The target was an NlpE-like protein from Chitinophaga: MNILLLYFIMQSNPVTQDKLYSHTETECSVWYTIKKKWSLNLKEHGTFSLKFSKEDTRYKKGTESDFLGTWVNKNDTILLTVSAPLPNDCGFKNASYILSKDTLKSLMTGNICLPAILEPVKIGTGN

The starting binder was an antibody Fv with a heavy and a light chain: VH: QVQLVQSGAEVKKPGASVKVSCKGSGYTFDDYLMHWVRQAPGQRLEWIGEIIVYKGKAYYNQKFKGRVTLTVDISASTAYMELSSLRSEDTAVYYCARGELDPFGPAGIAVWGQGTLVTVSS VL: DVVMTQSPLSLPVTPGEPASISCRSSQSLVSSSGNKRLNWYLQKPGQSPQLLIYGASNRASGVPDRFSGSGSGTDFTLKISRVEAEDVGVYYCMQKLHGPLTFGQGTKVEIK

Here is the predicted structure of the unmutated complex.
């Protein structure tokens, strides 16, 4: 295999990879801080995982939840359908996000377990 | 089976103090907040304060500031509420209540003790 | 302090019929993150309060699906689709956004 062909193969065969998004919210009060973090992984097979964590300085331990399901992209609209857990304490089965400048923005209101915005996670950012 | 078991009923004279105990079982005591709430006869529930058990730090309803002290003994899995300078209007059922870990917001008051009647009469 | 106002204060019901309880707050109970900091409790005769609904609309574990909560901002509603004899007692709303935590007056539900 010559050096040019190897170089072309390495550059022309970018692995289609999972798309990673995250968001963090911080709510401060006089005597406590609540930090929430979401990590969304849109896997290339059409499945997703959404991990949610909350730390509240009034509590020794934080909480974590992991939602699993399927996703599709229809004209830059990302549609999430939860398959586990169901039923869930958040009462959601579906969520819709529009992809705008690499950022996911919610098309829906009213579900307290879903972030309004999800930012892309870039390679080499340490996250 | 998470349980909160409170000390028995008390009768006090005006000006005295009362200390109510609340023993938790069936869970890790210092993982959760403890709230104190009272209910005077025929009246609504009234929040007295909360204590961050693992820190031993309490926050009070300003109505009771200066008269109420919340403490914990983690080794005994027991929370205490002491109310001083008692008046007849302090006659109420006093509840301890454990907060829940709510992944989506501040913990609510979810598990309650059986209540302790404190009667203040001259 | 945030004032919580319930309506009605007394609600006699016939078993099998629906019931609806209103709770209004003097300030919004929606956090900056969109979370609704409003709970509903039932105090059955001779018992401690028990959690029914948290976050305005989420049923606590073991609560039958005939109970539902709704609302946002300052206006919230608890509904019982078909009242059963075991549903009698006093219903309270509580806000947990603003310190101090405050409760409504209570709504006494009883069989007529």
């Amino acid at each position: 295999m010559n050096i040019l062909l190897l170089y072309f193969i390495m550059q022309s065969n970018p692995v289609t990879q999972d798309k990673l998004y995250s968001h963090t919210e911080t709510e401060c009060s006089v005597w406590y801080t609540i930090k929430k973090k979401w990590s969304l992984n849109l896997k290339e097979h059409g499945t997703f995982s959404l991990k949610f964590s909350k730390e509240d300085t009034r509590y020794k331990k934080g909480t974590e939840s992991d939602f699993l399901g399927t996703w599709v992209n229809k004209n830059d609209t990302i549609l999430l359908t939860v398959s586990a857990p169901l039923p869930n304490d958040c009462g959601f089965k579906n969520a819709s996000y529009i992809l705008s400048k690499d950022t996911l923005k919610s098309l829906m209101t009213g579900n307290i377990c879903l972030p309004a915005i999800l930012e892309p996670v870039k390679i080499g950012t340490g996250n | 089976q998470v349980q909160l078991v409170q000390s028995g009923a008390e009768v006090k004279k005006p000006g005295a103090s009362v200390k109510v105990s609340c023993k938790g079982s069936g869970y890790t005591f210092d993982d959760y907040l403890m709230h104190w709430v009272r209910q005077a006869p025929g009246q609504r529930l009234e929040w007295i304060g909360e204590i961050i058990v693992y820190k031993g730090k309490a926050y009070y309803n300003q109505k009771f500031k200066g008269r109420v002290t919340l403490t914990v003994d983690i080794s005994a899995s027991t929370a205490y509420m002491e109310l001083s300078s008692l008046r007849s209007e302090d006659t109420a059922v006093y509840y301890c209540a454990r907060g829940e870990l709510d992944p989506f917001g501040p913990a609510g008051i979810a598990v309650w003790g059986q209540g302790t009647l404190v009667t203040v009469s001259s | 302090d945030v004032v919580m106002t319930q309506s009605p204060l007394s609600l006699p019901v016939t078993p099998g019929e629906p019931a609806s309880i209103s709770c209004r707050s003097s300030q919004s109970l929606v956090s900056s993150s969109g979370n609704k900091r409003l709970n509903w409790y039932l105090q059955k005769p001779g018992q401690s309060p028990q959690l029914l609904i948290y976050g305005a609309s989420n049923r606590a574990s073991g609560v039958p699906d005939r109970f539902s909560g709704s609302g946002s901002g300052t206006d919230f509603t608890l509904k019982i689709s078909r009242v059963e004899a075991e549903d009698v007692g006093v219903y309270y709303c509580m806000q947990k956004l603003h310190g101090p935590l405050t409760f409504g007056q209570g709504t006494k539900v009883e069989i007529k």

The site spanned loops and strands of the target. Heavy CDR-H1 and CDR-H2 met a largely basic target loop, Arg58-Tyr59-Lys60-Lys61, while CDR-H3 reached target Lys54 and a hydrophobic patch of Phe52, Phe67, Cys90 and Cys113. Light CDR-L1 faced target Glu25 and Glu27. Numbering is sequential along each chain.

All structures and outcomes here were computed rather than measured. Each variant was built on and compared with the best design so far, called the baseline.

## Heavy Tyr59Leu/Pro103Ala/Phe104Gln

The binder with heavy Tyr59Leu/Pro103Ala/Phe104Gln roughly matched the baseline in predicted binding. Heavy Leu59 still lay against target Trp31, and heavy Ala103 kept target Phe52 but lost Thr63. Heavy Gln104 exchanged target Phe67, Cys90 and Cys113 for Ile112, while light Asn35 gained a hydrogen bond to target Lys36. Gains may have offset losses, and the starting design remained the baseline.

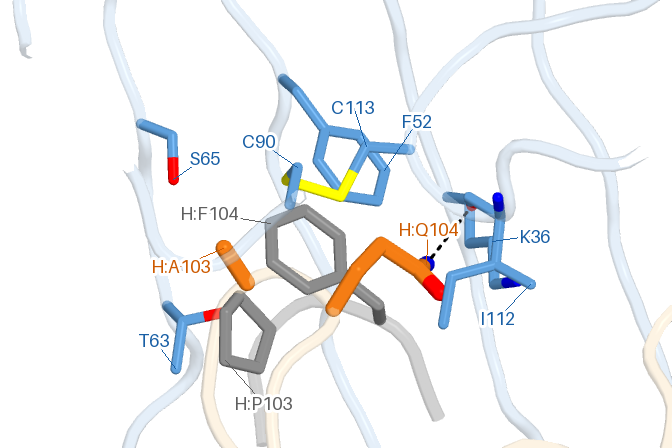
Heavy Phe104Gln and Pro103Ala are shown near target Phe52, Thr63 and Ile112, with old side chains gray, new ones orange and target residues blue. In every panel, a dashed line is a polar contact in that particular model; a bond that most other predictions lack is treated as absent in the text.

## Heavy Asp102Leu

Predicted binding rose sharply with heavy Asp102Leu. This CDR-H3 position kept its backbone hydrogen bond to target Lys54. Its neighbor, heavy Leu101, gained packing against target Lys54, Asp56 and Gly62, although heavy Pro103 lost target Phe52. Since the new leucine added no contact itself, the benefit probably came from removing a carboxylate, which is costly to shield from water. This variant became the baseline.

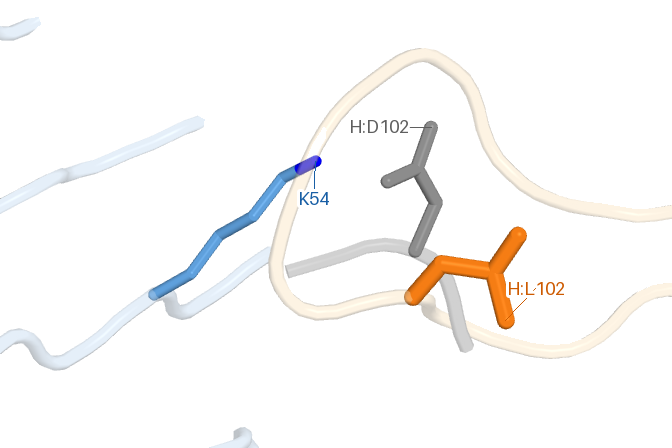
Heavy Asp102Leu is shown with target Lys54.

## Heavy Pro103Gly

With heavy Pro103Gly, the binder was predicted to bind less strongly. Proline had rested on target Thr63, whereas glycine only grazed Thr63 and Lys54. Heavy Leu101 and Leu102 lost their contacts with target Lys54, and heavy Tyr54 lost a hydrogen bond to the backbone of target Thr57. Glycine's flexibility may have loosened CDR-H3. Proline stayed.

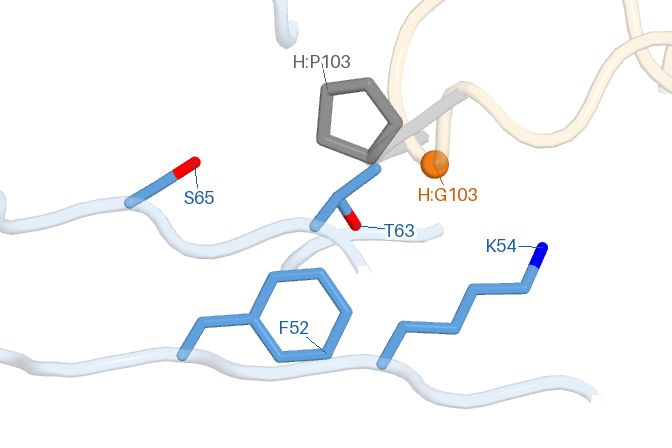
Heavy Pro103Gly is shown near target Phe52, Lys54 and Thr63.

## Heavy Leu33Pro

The heavy Leu33Pro variant was predicted to outbind the baseline. Like leucine, this CDR-H1 proline sat against target Arg58 and Tyr59. Nearby, heavy Asp31 gained a backbone-to-backbone hydrogen bond with target Lys60, and heavy Tyr32 met target Tyr59, suggesting that proline shaped the loop favorably. Farther away, light Ser33 gained a hydrogen bond to target Glu27, and heavy Pro103 lost target Thr63. The change was carried forward.

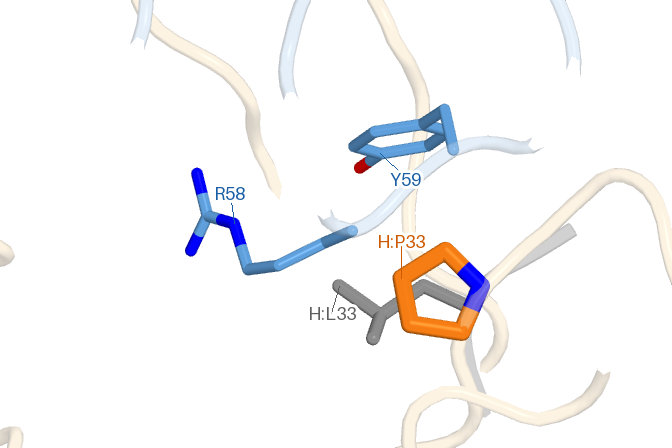
Heavy Leu33Pro is shown with target Arg58 and Tyr59.

## Heavy Phe104Tyr

Computed binding stayed about level with heavy Phe104Tyr. Either ring at this CDR-H3 position contacted target Phe52, Ser65, Phe67, Cys90 and Cys113. The patch apparently accommodated the extra hydroxyl without rewarding it, and phenylalanine was retained.

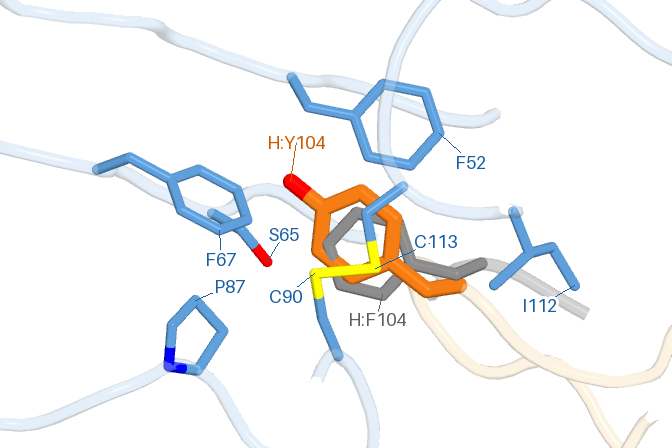
Heavy Phe104Tyr is shown among target Phe52, Ser65, Phe67, Cys90 and Cys113.

## Light Asn35Ser

Given light Asn35Ser, the binder was expected to bind about as strongly as before. The CDR-L1 asparagine had only brushed target Glu27, Lys36 and Ile112, and serine made no lasting contact. Light Ser31 and Ser33 lost hydrogen bonds to target Glu27, while heavy Pro103 gained target Asp89. These light-chain contacts seemed to matter little, and the baseline stood.

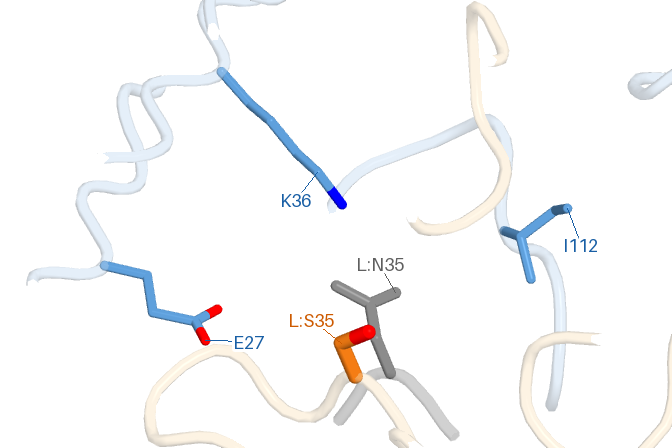
Light Asn35Ser is shown near target Glu27, Lys36 and Ile112.

## Heavy Ile52Pro/Gly105Ile/Ala107Val

The binder with heavy Ile52Pro/Gly105Ile/Ala107Val surpassed the baseline in modelled binding. In CDR-H2, heavy Pro52 kept the contact with target Arg58, while heavy Tyr54 and Lys55 settled against target Thr57, the lysine also hydrogen bonding to its backbone.

In CDR-H3, heavy position 105 switched its backbone hydrogen bond from target Lys54 to Asp89 and gained packing against Asp89 and Ile112. Heavy Val107 lost alanine's contact with target Tyr59, and light Ser31 and Ser33 lost their bonds to target Glu27. No single change could be credited, and all three entered the baseline.

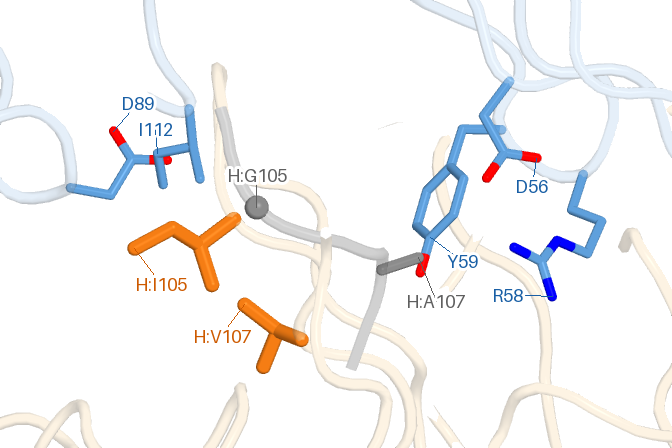
Heavy Gly105Ile and Ala107Val are shown near target Tyr59, Asp89 and Ile112.

## Heavy Gly99Glu

Predicted binding dropped steeply with heavy Gly99Glu. The CDR-H3 glycine had scarcely reached target Tyr59. Glutamate packed against and hydrogen bonded to that residue, and formed a salt bridge with target Arg58. However, heavy Asp31 lost its hold on target Lys60 and Lys61, and light Lys96 came close to the like-charged target Arg58. Fitting a large side chain here probably disturbed more than the new bonds repaid, so glycine stayed.

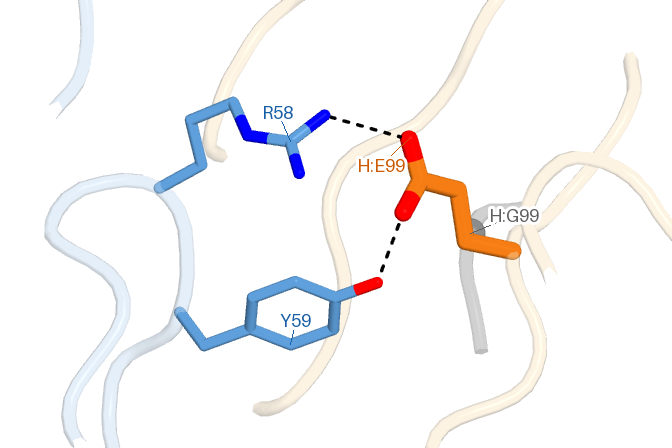
Heavy Gly99Glu is shown with target Arg58 and Tyr59.

## Heavy Pro103Lys

With heavy Pro103Lys, the binder was predicted to hold the target less tightly. In this baseline, proline again lay against target Thr63. Lysine replaced that contact with a backbone hydrogen bond to target Lys54, and heavy Leu101 lost target Gly62. Together with the glycine result, this suggested that a compact residue limiting backbone motion suited the position. The change was dropped.

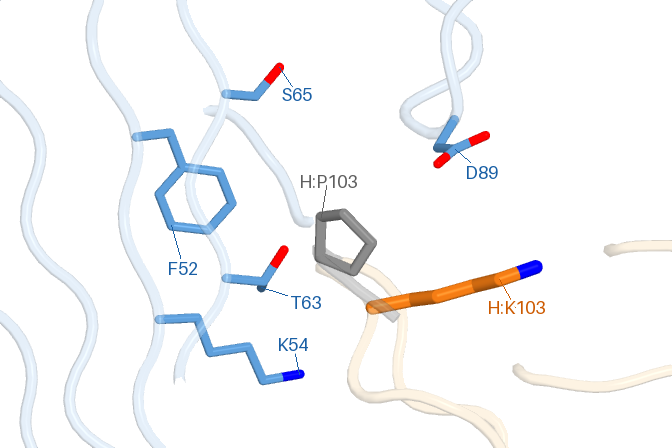
Heavy Pro103Lys is shown near target Lys54, Thr63 and Asp89.

## Heavy Ile105Ala

The heavy Ile105Ala variant roughly equalled the baseline in computed affinity. Alanine lost target Ile112 but kept both the packing and the backbone hydrogen bond with Asp89, and light Ser33 gained a hydrogen bond to target Lys36. Isoleucine's extra bulk thus appeared dispensable, though it remained in the baseline.

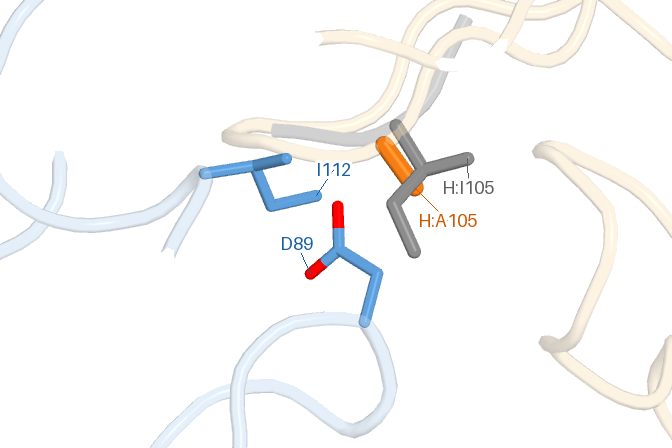
Heavy Ile105Ala is shown with target Asp89 and Ile112.

## Heavy Pro33Leu with light Tyr54Phe/Leu97Val

Modelled binding fell greatly with heavy Pro33Leu and light Tyr54Phe/Leu97Val. Heavy Leu33 still met target Arg58 and Tyr59, but the heavy Asp31 backbone bond and heavy Tyr32 packing that had accompanied proline disappeared. Light Phe54, in the framework, lost a faint contact with target Asp89, and light Val97, in CDR-L3, lost one with target Glu27. Light Arg37 also approached the like-charged target Lys36. Removing proline probably contributed, but its share was not isolated. None of these changes was kept.

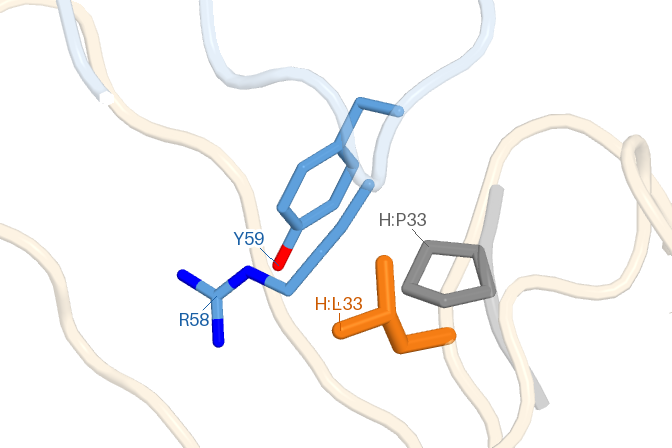
Heavy Pro33Leu is shown with target Arg58 and Tyr59.

## Heavy Asp31Gly

Given heavy Asp31Gly, the binder was expected to bind about as well as the baseline. Glycine gave up the packing and salt bridge with target Lys61 but preserved the backbone bond to Lys60. The salt bridge therefore seemed to add little, as is common where water competes for charges. Aspartate was retained.

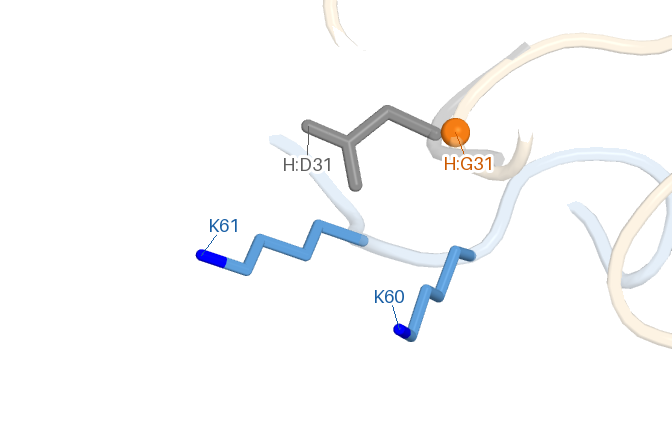
Heavy Asp31Gly is shown with target Lys60 and Lys61.

## Heavy Leu102Ser

The binder with heavy Leu102Ser was predicted to be about on par with the baseline. Serine kept the backbone bond to target Lys54, although heavy positions 102 and 105 lost packing against target Asp89, and heavy Leu101 lost target Lys54 and Gly62. Heavy Pro103 gained target Asp89. This supported the inference that removing aspartate had mattered more than adding leucine. The baseline was unchanged.

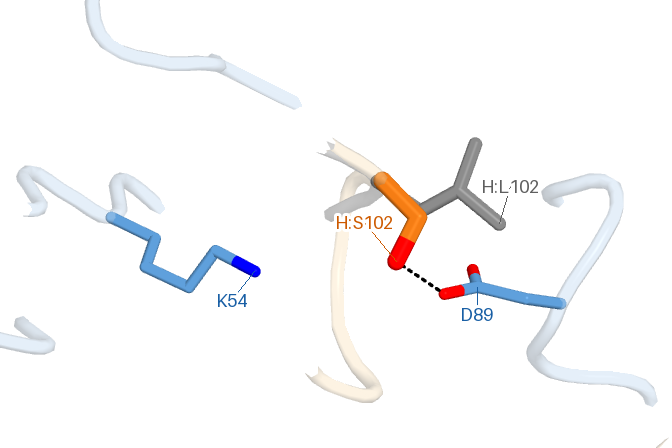
Heavy Leu102Ser is shown with target Lys54 and Asp89.

## Heavy Pro52Ile

Computed binding held roughly steady with heavy Pro52Ile. Both residues lay against target Arg58, although heavy Glu50 lost its salt bridge to that arginine and heavy Lys55 lost target Thr57. Proline stayed, but seemed unnecessary for the earlier three-change gain.

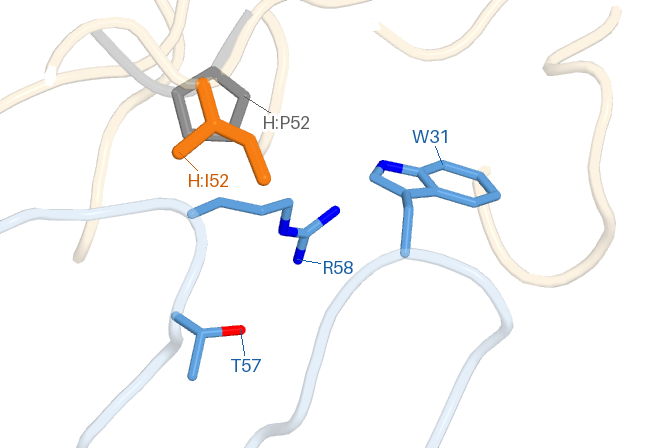
Heavy Pro52Ile is shown near target Trp31, Thr57 and Arg58.

## What the predictions favored

The best design carried heavy Leu33Pro/Ile52Pro/Asp102Leu/Gly105Ile/Ala107Val. Its interface was modelled with confidence, and its predicted binding was far stronger than at the start.

Its sequence was: VH: QVQLVQSGAEVKKPGASVKVSCKGSGYTFDDYPMHWVRQAPGQRLEWIGEIPVYKGKAYYNQKFKGRVTLTVDISASTAYMELSSLRSEDTAVYYCARGELLPFIPVGIAVWGQGTLVTVSS VL: DVVMTQSPLSLPVTPGEPASISCRSSQSLVSSSGNKRLNWYLQKPGQSPQLLIYGASNRASGVPDRFSGSGSGTDFTLKISRVEAEDVGVYYCMQKLHGPLTFGQGTKVEIK

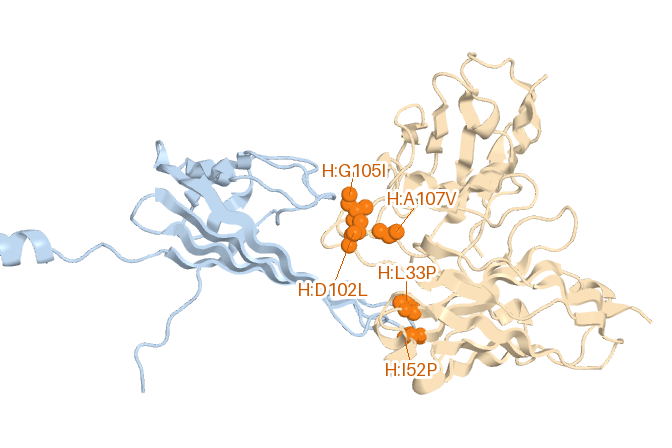
The final complex is shown with the target pale blue, the binder pale orange and side chains that differ from the start as orange spheres.

The predictions favored an interface carried mainly by the heavy chain. Against the target's Arg58 to Lys61 loop, they preferred proline at heavy 33 and glycine at heavy 99, while heavy 31 could make its backbone bond without a side chain. Elsewhere in CDR-H3, they favored an uncharged residue at heavy 102 and proline at heavy 103. Heavy Leu101 supplied packing around target Tyr59 and Thr63, and either isoleucine or alanine at heavy 105 engaged target Asp89. Phenylalanine or tyrosine at heavy 104 covered the hydrophobic patch, although glutamine was tolerated in one combination that included heavy Ala103.

The choices to avoid were aspartate at heavy 102, glycine or lysine at heavy 103, a return to leucine at heavy 33, and glutamate at heavy 99, even though it offered a salt bridge.